The target is a bacterial peptidyl-prolyl cis-trans isomerase.

Target sequence: MAEITTESGLIYEDVTPGTGDEAKAGQRVSVHYTGWLTDGTKFDSSKDRNDPFAFPLGAGHVIKGWDEGVQGMKTGGVRKLTIPPHLGYGARGAGGVIPPNATLVFEVELLQVS

Starting nanobody, numbered sequentially along the chain: QVQLQESGGGLVQAGGSLRLSCAASGSISRITIMGWYRQAPGKEREFVAAILSGGNTYYRDSVKGRFTISRDNAKNTVYLQMNSLKPEDTAVYYCAAWNLIMEPDFAYWGQGTQVTVSS

Co-folded model of the target and the binder:
Amino acid sequence: MAEITTESGLIYEDVTPGTGDEAKAGQRVSVHYTGWLTDGTKFDSSKDRNDPFAFPLGAGHVIKGWDEGVQGMKTGGVRKLTIPPHLGYGARGAGGVIPPNATLVFEVELLQVS
Amino acid sequence: QVQLQESGGGLVQAGGSLRLSCAASGSISRITIMGWYRQAPGKEREFVAAILSGGNTYYRDSVKGRFTISRDNAKNTVYLQMNSLKPEDTAVYYCAAWNLIMEPDFAYWGQGTQVTVSS
Repeated sequence: MAEITTESGLIYEDVTPGTGDEAKAGQRVSVHYTGWLTDGTKFDSSKDRNDPFAFPLGAGHVIKGWDEGVQGMKTGGVRKLTIPPHLGYGARGAGGVIPPNATLVFEVELLQVS
Repeated sequence: QVQLQESGGGLVQAGGSLRLSCAASGSISRITIMGWYRQAPGKEREFVAAILSGGNTYYRDSVKGRFTISRDNAKNTVYLQMNSLKPEDTAVYYCAAWNLIMEPDFAYWGQGTQVTVSS
């Protein structure tokens, strides 16, 4: 699948297209994800805990790259997100786990929309 | 709906040690990271150490080699062993818990425990 760069600078690619319900702002979504820094360092994965992550999409509860990048996914899909710093943790980073000005890479699997 | 309870703070002479504890309760299944921040009077709150649910640990450079963060998953408790304490370590230490993907404003915070290191 082709990479798409949005006006915000978010880059996404549907690794596996989904076939179910489409995720839209205002809905609650449940996902599995894995996150890396661009050097390949994995910093988090819900799969390592076997515990899907659920959140209200488009509500500012997650980093901006997720609020934008999960929209339009369909259930069963896997989307790769490449998130520039202004859509992630910016110049401050995240508590020593995410360095300043980091570009983040995620694979997000959409499990459910409700 | 996550509650965090810190303990273990106090007054200690430079070179001494303290162990902080943070017990988590409530809706903790979504929490992927627990850690410690500190704030000295008139300064911004700063990161000290964090531990992910998978065991990976992270430290502020100025505490590496002196502080050790650890986790007891059965008790949902995180510890900060602070050795070789210096007067500049004096601060209120806050336990924090969140999912790393969440905006920091939605992190859960304890009420803080005072650590005072005298010269």

Every structure and every change in binding described here was computed, and none was measured.

The first design carried S53E and L100K. In the starting binder, S53 lay against target R49, while L100 touched target F43, V97 and I98 and hydrogen-bonded through its backbone to Y89. In this variant, the predicted interaction with the target was greatly weakened. The complex could not be modelled reliably, though burying a charged lysine among nonpolar side chains was a plausible cost. The starting nanobody remained the current lead.

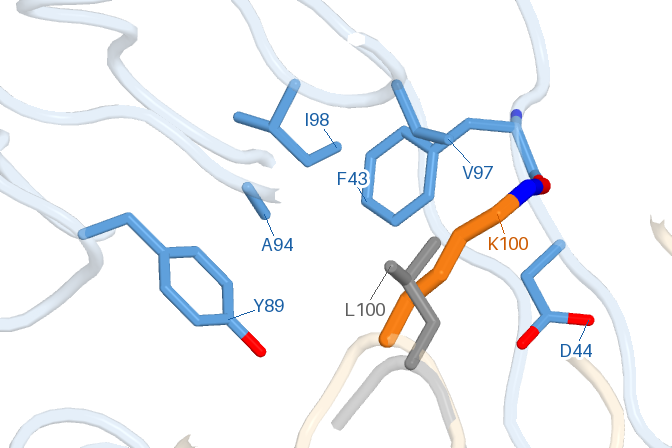
L100K is shown near target F43, Y89, V97 and I98, with the old side chain gray, the new one orange and target residues blue. The close-ups each come from a single predicted structure, whose polar contacts are dashed; some don't hold up in repeat predictions, and the text doesn't count them.

The next design combined L100Y, I101F and F106H. Beside L100, binder I101 sat in a pocket formed by target Y33, F53, V62, W66 and F106, and the binder's own F106 touched target H61. The variant was predicted to be affinity-lowering and was set aside. No dependable binding geometry emerged; two adjacent aromatic rings may have fitted poorly where aliphatic side chains had been.

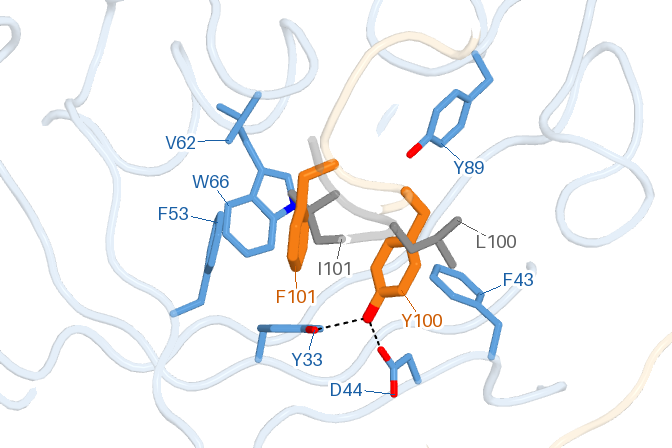
I101F and L100Y are shown with target Y33, F43, F53, W66 and Y89.

L100F was then paired with M102G. Binder L100 lay against target F43, V97 and I98, while M102 touched target F53 and made a backbone hydrogen bond to Y89. Predicted affinity for the variant went down, leaving the current lead in place. Its placement was uncertain, but crowding at 100 or a looser loop with glycine at 102 could have been responsible.

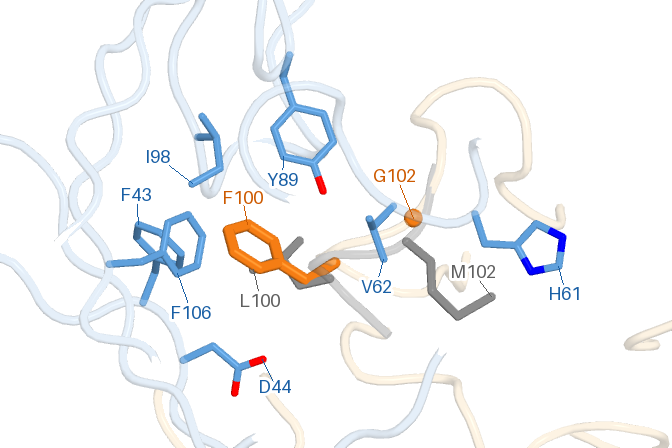
L100F and M102G are shown with target F43, H61, Y89 and I98.

M102Y alone replaced the methionine resting on target F53. The likely effect was that binding got stronger, and this design became the current lead. The tyrosine kept target F53, reached F55 and H61, and hydrogen-bonded to H61. Its ring probably suited this aromatic patch well enough to outweigh losses elsewhere, including a backbone hydrogen bond between binder I101 and target I63.

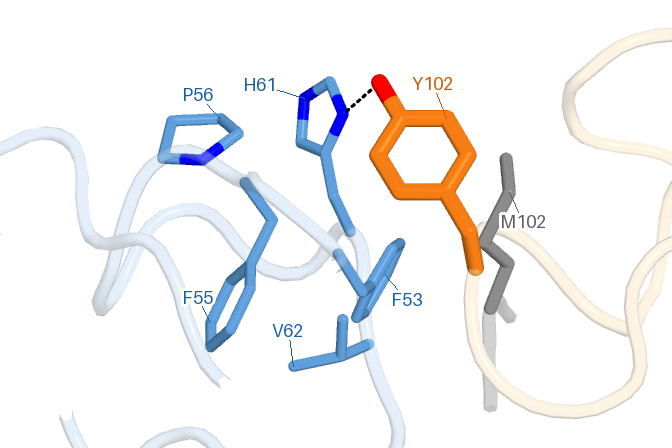
M102Y is shown with target F53, F55 and H61.

L52F, N56D and I101A followed together. Binder L52 touched target F43, D44 and V97, binder N56 hydrogen-bonded to the backbone of target K42, and I101 occupied the aromatic pocket. Bearing these substitutions, the binder was predicted to bind much less strongly, and they were dropped. No trustworthy structure resulted. Alanine would presumably leave the pocket largely empty, although the other changes may have contributed.

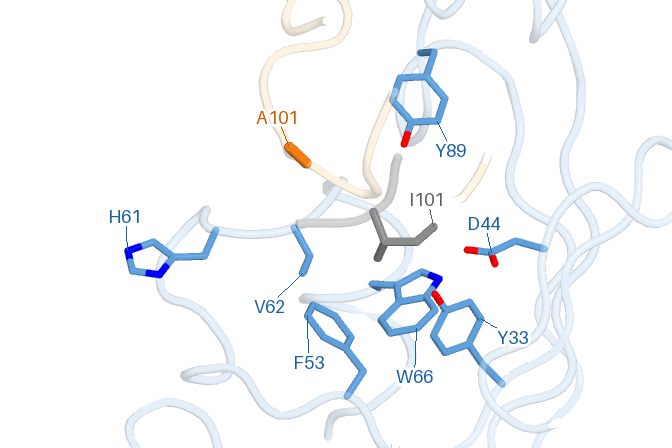
I101A is shown with target Y33, F53, V62 and W66.

Another design joined S53K to the reversion Y102M. Binder S53 hydrogen-bonded to target R49, and Y102 contacted target F53, F55 and H61. For predicted binding, the pair was detrimental, so the current lead stood. The lysine formed a salt bridge with target D51 but lay near the positively charged R49, while methionine lost the tyrosine's aromatic contacts. The reversion alone could have accounted for the decline.

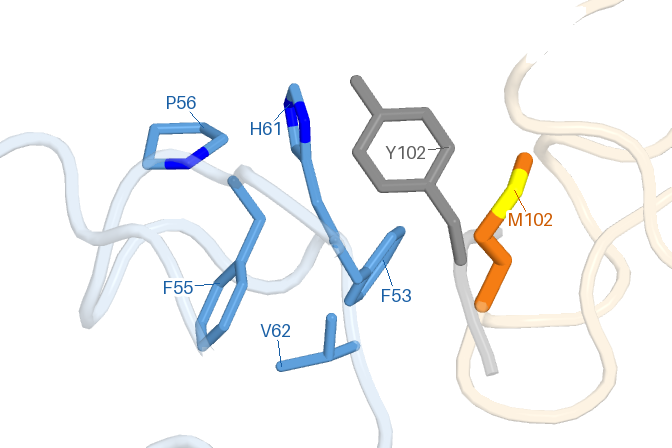
Y102M is shown with target F53, F55 and H61.

S29R and L100H came next. Binder S29 had no consistent target contact, whereas L100 now touched target F43 and Y89. In this variant, the modelled interaction was severely weakened, and the design was discarded. The binder could not be placed with confidence. Histidine may have been too polar, or the wrong shape, for the leucine's site.

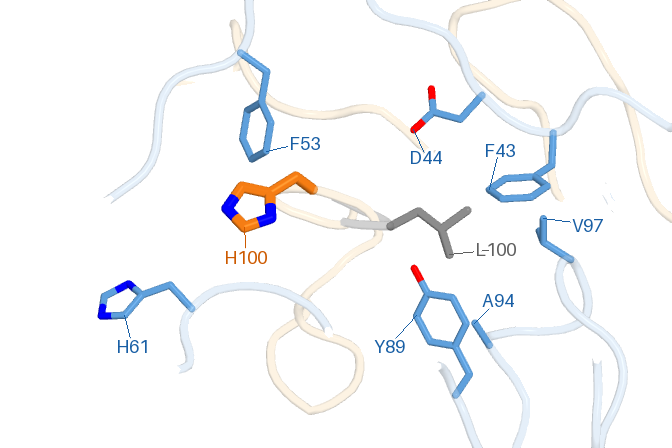
L100H, laid onto the current lead's pose, is shown with target F43, Y89 and V97.

S29R was tried again with N56L, changing the unengaged serine and the asparagine bonded to the backbone of target K42. This variant was computed to be affinity-enhancing and became the current lead. Binder R29 formed a salt bridge with target D51, and L56 lay against target K42 and F43, although binder S53 lost target R49. Either new contact could have helped. The result also pointed to L100H as the likelier liability in the preceding design.

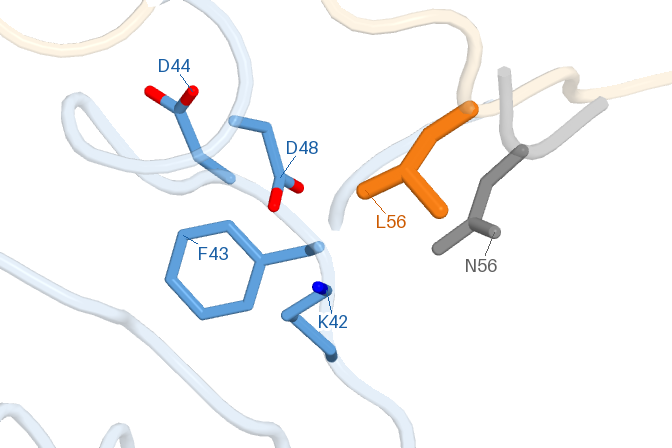
N56L is shown with target K42, F43 and D44.

I101V and Y102N altered the binder's pocket residue and the tyrosine lying across target F53, F55 and H61. Predicted affinity went down sharply, and neither change was kept. Valine touched the same pocket residues as isoleucine, but asparagine retained only target F53. Loss of aromatic packing was a likely cause, perhaps compounded by the smaller valine filling the pocket less snugly.

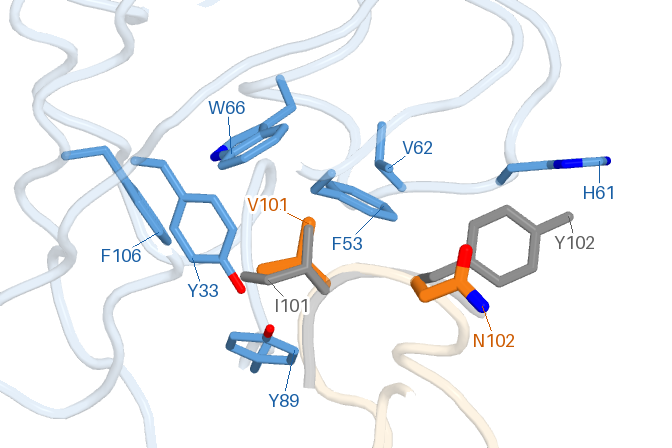
I101V and Y102N are shown with target Y33, F53, H61 and W66.

G54V, Y58L and E103R were introduced together. Binder G54 only grazed target D48 and R49; Y58 touched target F43 and V97 and hydrogen-bonded to the K42 and F43 backbone; E103 hydrogen-bonded to target H61. The expected effect was stronger binding, and all three entered the current lead. V54 now nestled against target K42, F43, D44 and S45, L58 kept only target V97, and R103 preserved the bonds to target H61. The added valine surface plausibly outweighed the lost tyrosine bonds, but no change was tested alone.

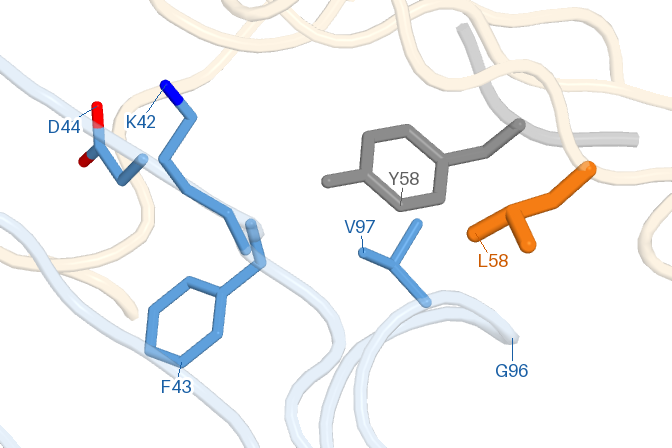
Y58L is shown with target K42, F43 and V97.

R30S removed a binder arginine that hydrogen-bonded to the backbone of target A54 while lying near the like-charged target R28. Bearing this substitution, the binder was predicted to bind far less strongly, so R30 stayed. Serine made no lasting contact, and binder R103 lost one hydrogen bond to target H61. The long arginine's reach to the backbone was apparently worth more than any repulsion it caused.

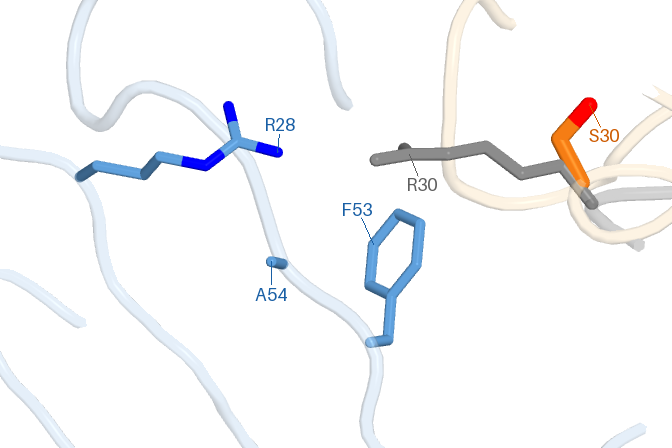
R30S is shown with target R28, F53 and A54.

L52F, made singly, enlarged the leucine resting on target F43 and V97. For modelled binding, it was detrimental and was not retained. Phenylalanine touched the same two residues, and some packing was gained elsewhere, but binder I33 lost target V97 and R103 lost a hydrogen bond to target H61. These mixed shifts did not clearly explain the result.

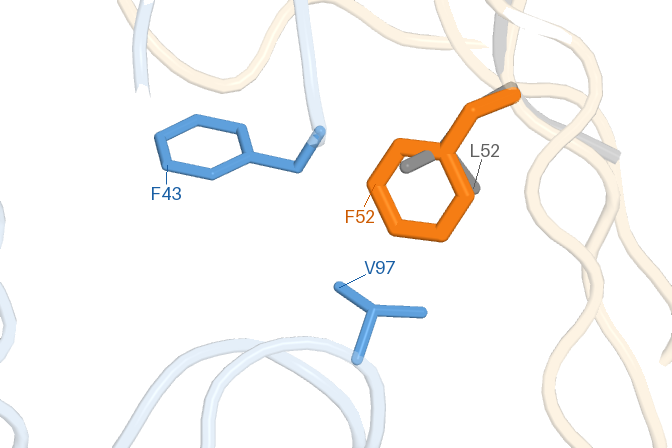
L52F is shown with target F43 and V97.

The binder next received I33V and F106L. Its I33 touched target V97, while its F106 no longer had a regular partner. In this variant, the predicted interaction was strengthened, making it the current lead. V33 only brushed target V97, and L106 remained unengaged. Binder Y102 regained its hydrogen bond to target H61, and L100 exchanged packing against target F43 and Y89 for V97. The changed residues' own contacts did not explain the gain, which may have been indirect.

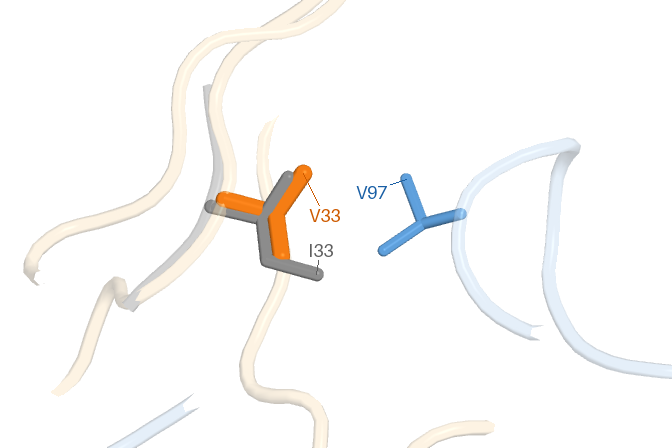
I33V is shown with target V97.

L52E and L58F replaced two binder leucines that touched target V97, the first also touching F43. The variant was predicted to be strongly affinity-lowering, and both leucines stayed. F58 kept the V97 contact, but E52 gave up its nonpolar packing and approached the negatively charged target D44. Its new salt bridge with target R49 was probably too little compensation.

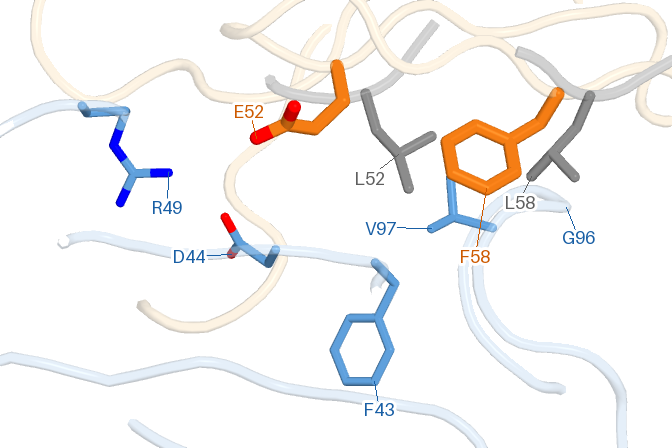
L52E and L58F are shown with target F43, D44, R49 and V97.

L100V shortened a binder residue that touched target V97 and I98 and bonded through its backbone to Y89. Predicted affinity stayed about the same, and the current lead kept its leucine. Valine preserved the hydrogen bond and the I98 contact while trading target V97 for F43 and D44. The site thus seemed to accept either aliphatic side chain.

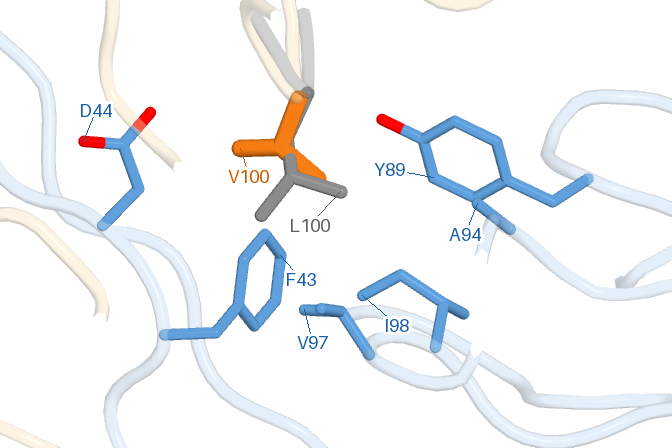
L100V is shown with target F43, D44, Y89, V97 and I98.

L52F was then combined with I101W, changing the leucine on target F43 and V97 and the isoleucine in the aromatic pocket. The likely effect was that binding got much weaker, and the design was rejected. F52 kept the leucine's partners. Tryptophan hydrogen-bonded to target D44 and the I63 backbone and reached F43, Y89 and L104, but lost F53, V62 and W66. Because L52F alone had cost less in an earlier lead, the bulky ring probably added a poor fit that its new contacts could not offset.

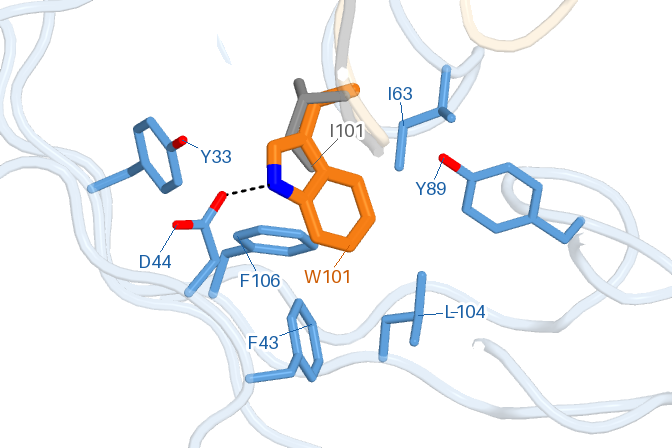
I101W is shown with target Y33, F43, D44, I63 and Y89.

The best design overall was the lead established by I33V and F106L, which also carried S29R, G54V, N56L, Y58L, M102Y and E103R. Its interface was modelled with confidence, and its predicted binding was far better than that of the starting nanobody.

Final sequence: QVQLQESGGGLVQAGGSLRLSCAASGSIRRITVMGWYRQAPGKEREFVAAILSVGLTLYRDSVKGRFTISRDNAKNTVYLQMNSLKPEDTAVYYCAAWNLIYRPDLAYWGQGTQVTVSS

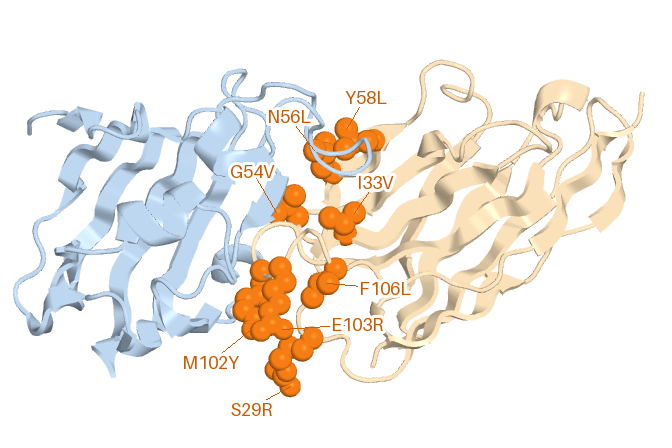
The whole final complex is shown with the target pale blue, the binder pale orange and the side chains that differ from the start as orange spheres.

Against this target, the predictions favor a binder centred on positions 100 to 103: leucine or valine at 100, isoleucine at 101 in the aromatic pocket, and tyrosine at 102 against target F53, F55 and H61. Position 103 bonded to target H61 as either glutamate or arginine. Around this core, they favor arginine at binder position 30 to reach the backbone of target A54, and leucine at 52 against target F43 and V97. Aliphatic residues at binder positions 54 and 58 also appeared suitable, although they were adopted only in combination.

The predictions argue against serine at 30, aromatic or acidic residues at 52, and loss of the ring at 102. Designs with charged or aromatic residues at 100, or smaller or bulkier ones at 101, also fared poorly, though each carried other changes. Overall, they favor side chains that match the size and polarity of their sites, since a new salt bridge or a broader contact did not by itself ensure better predicted binding.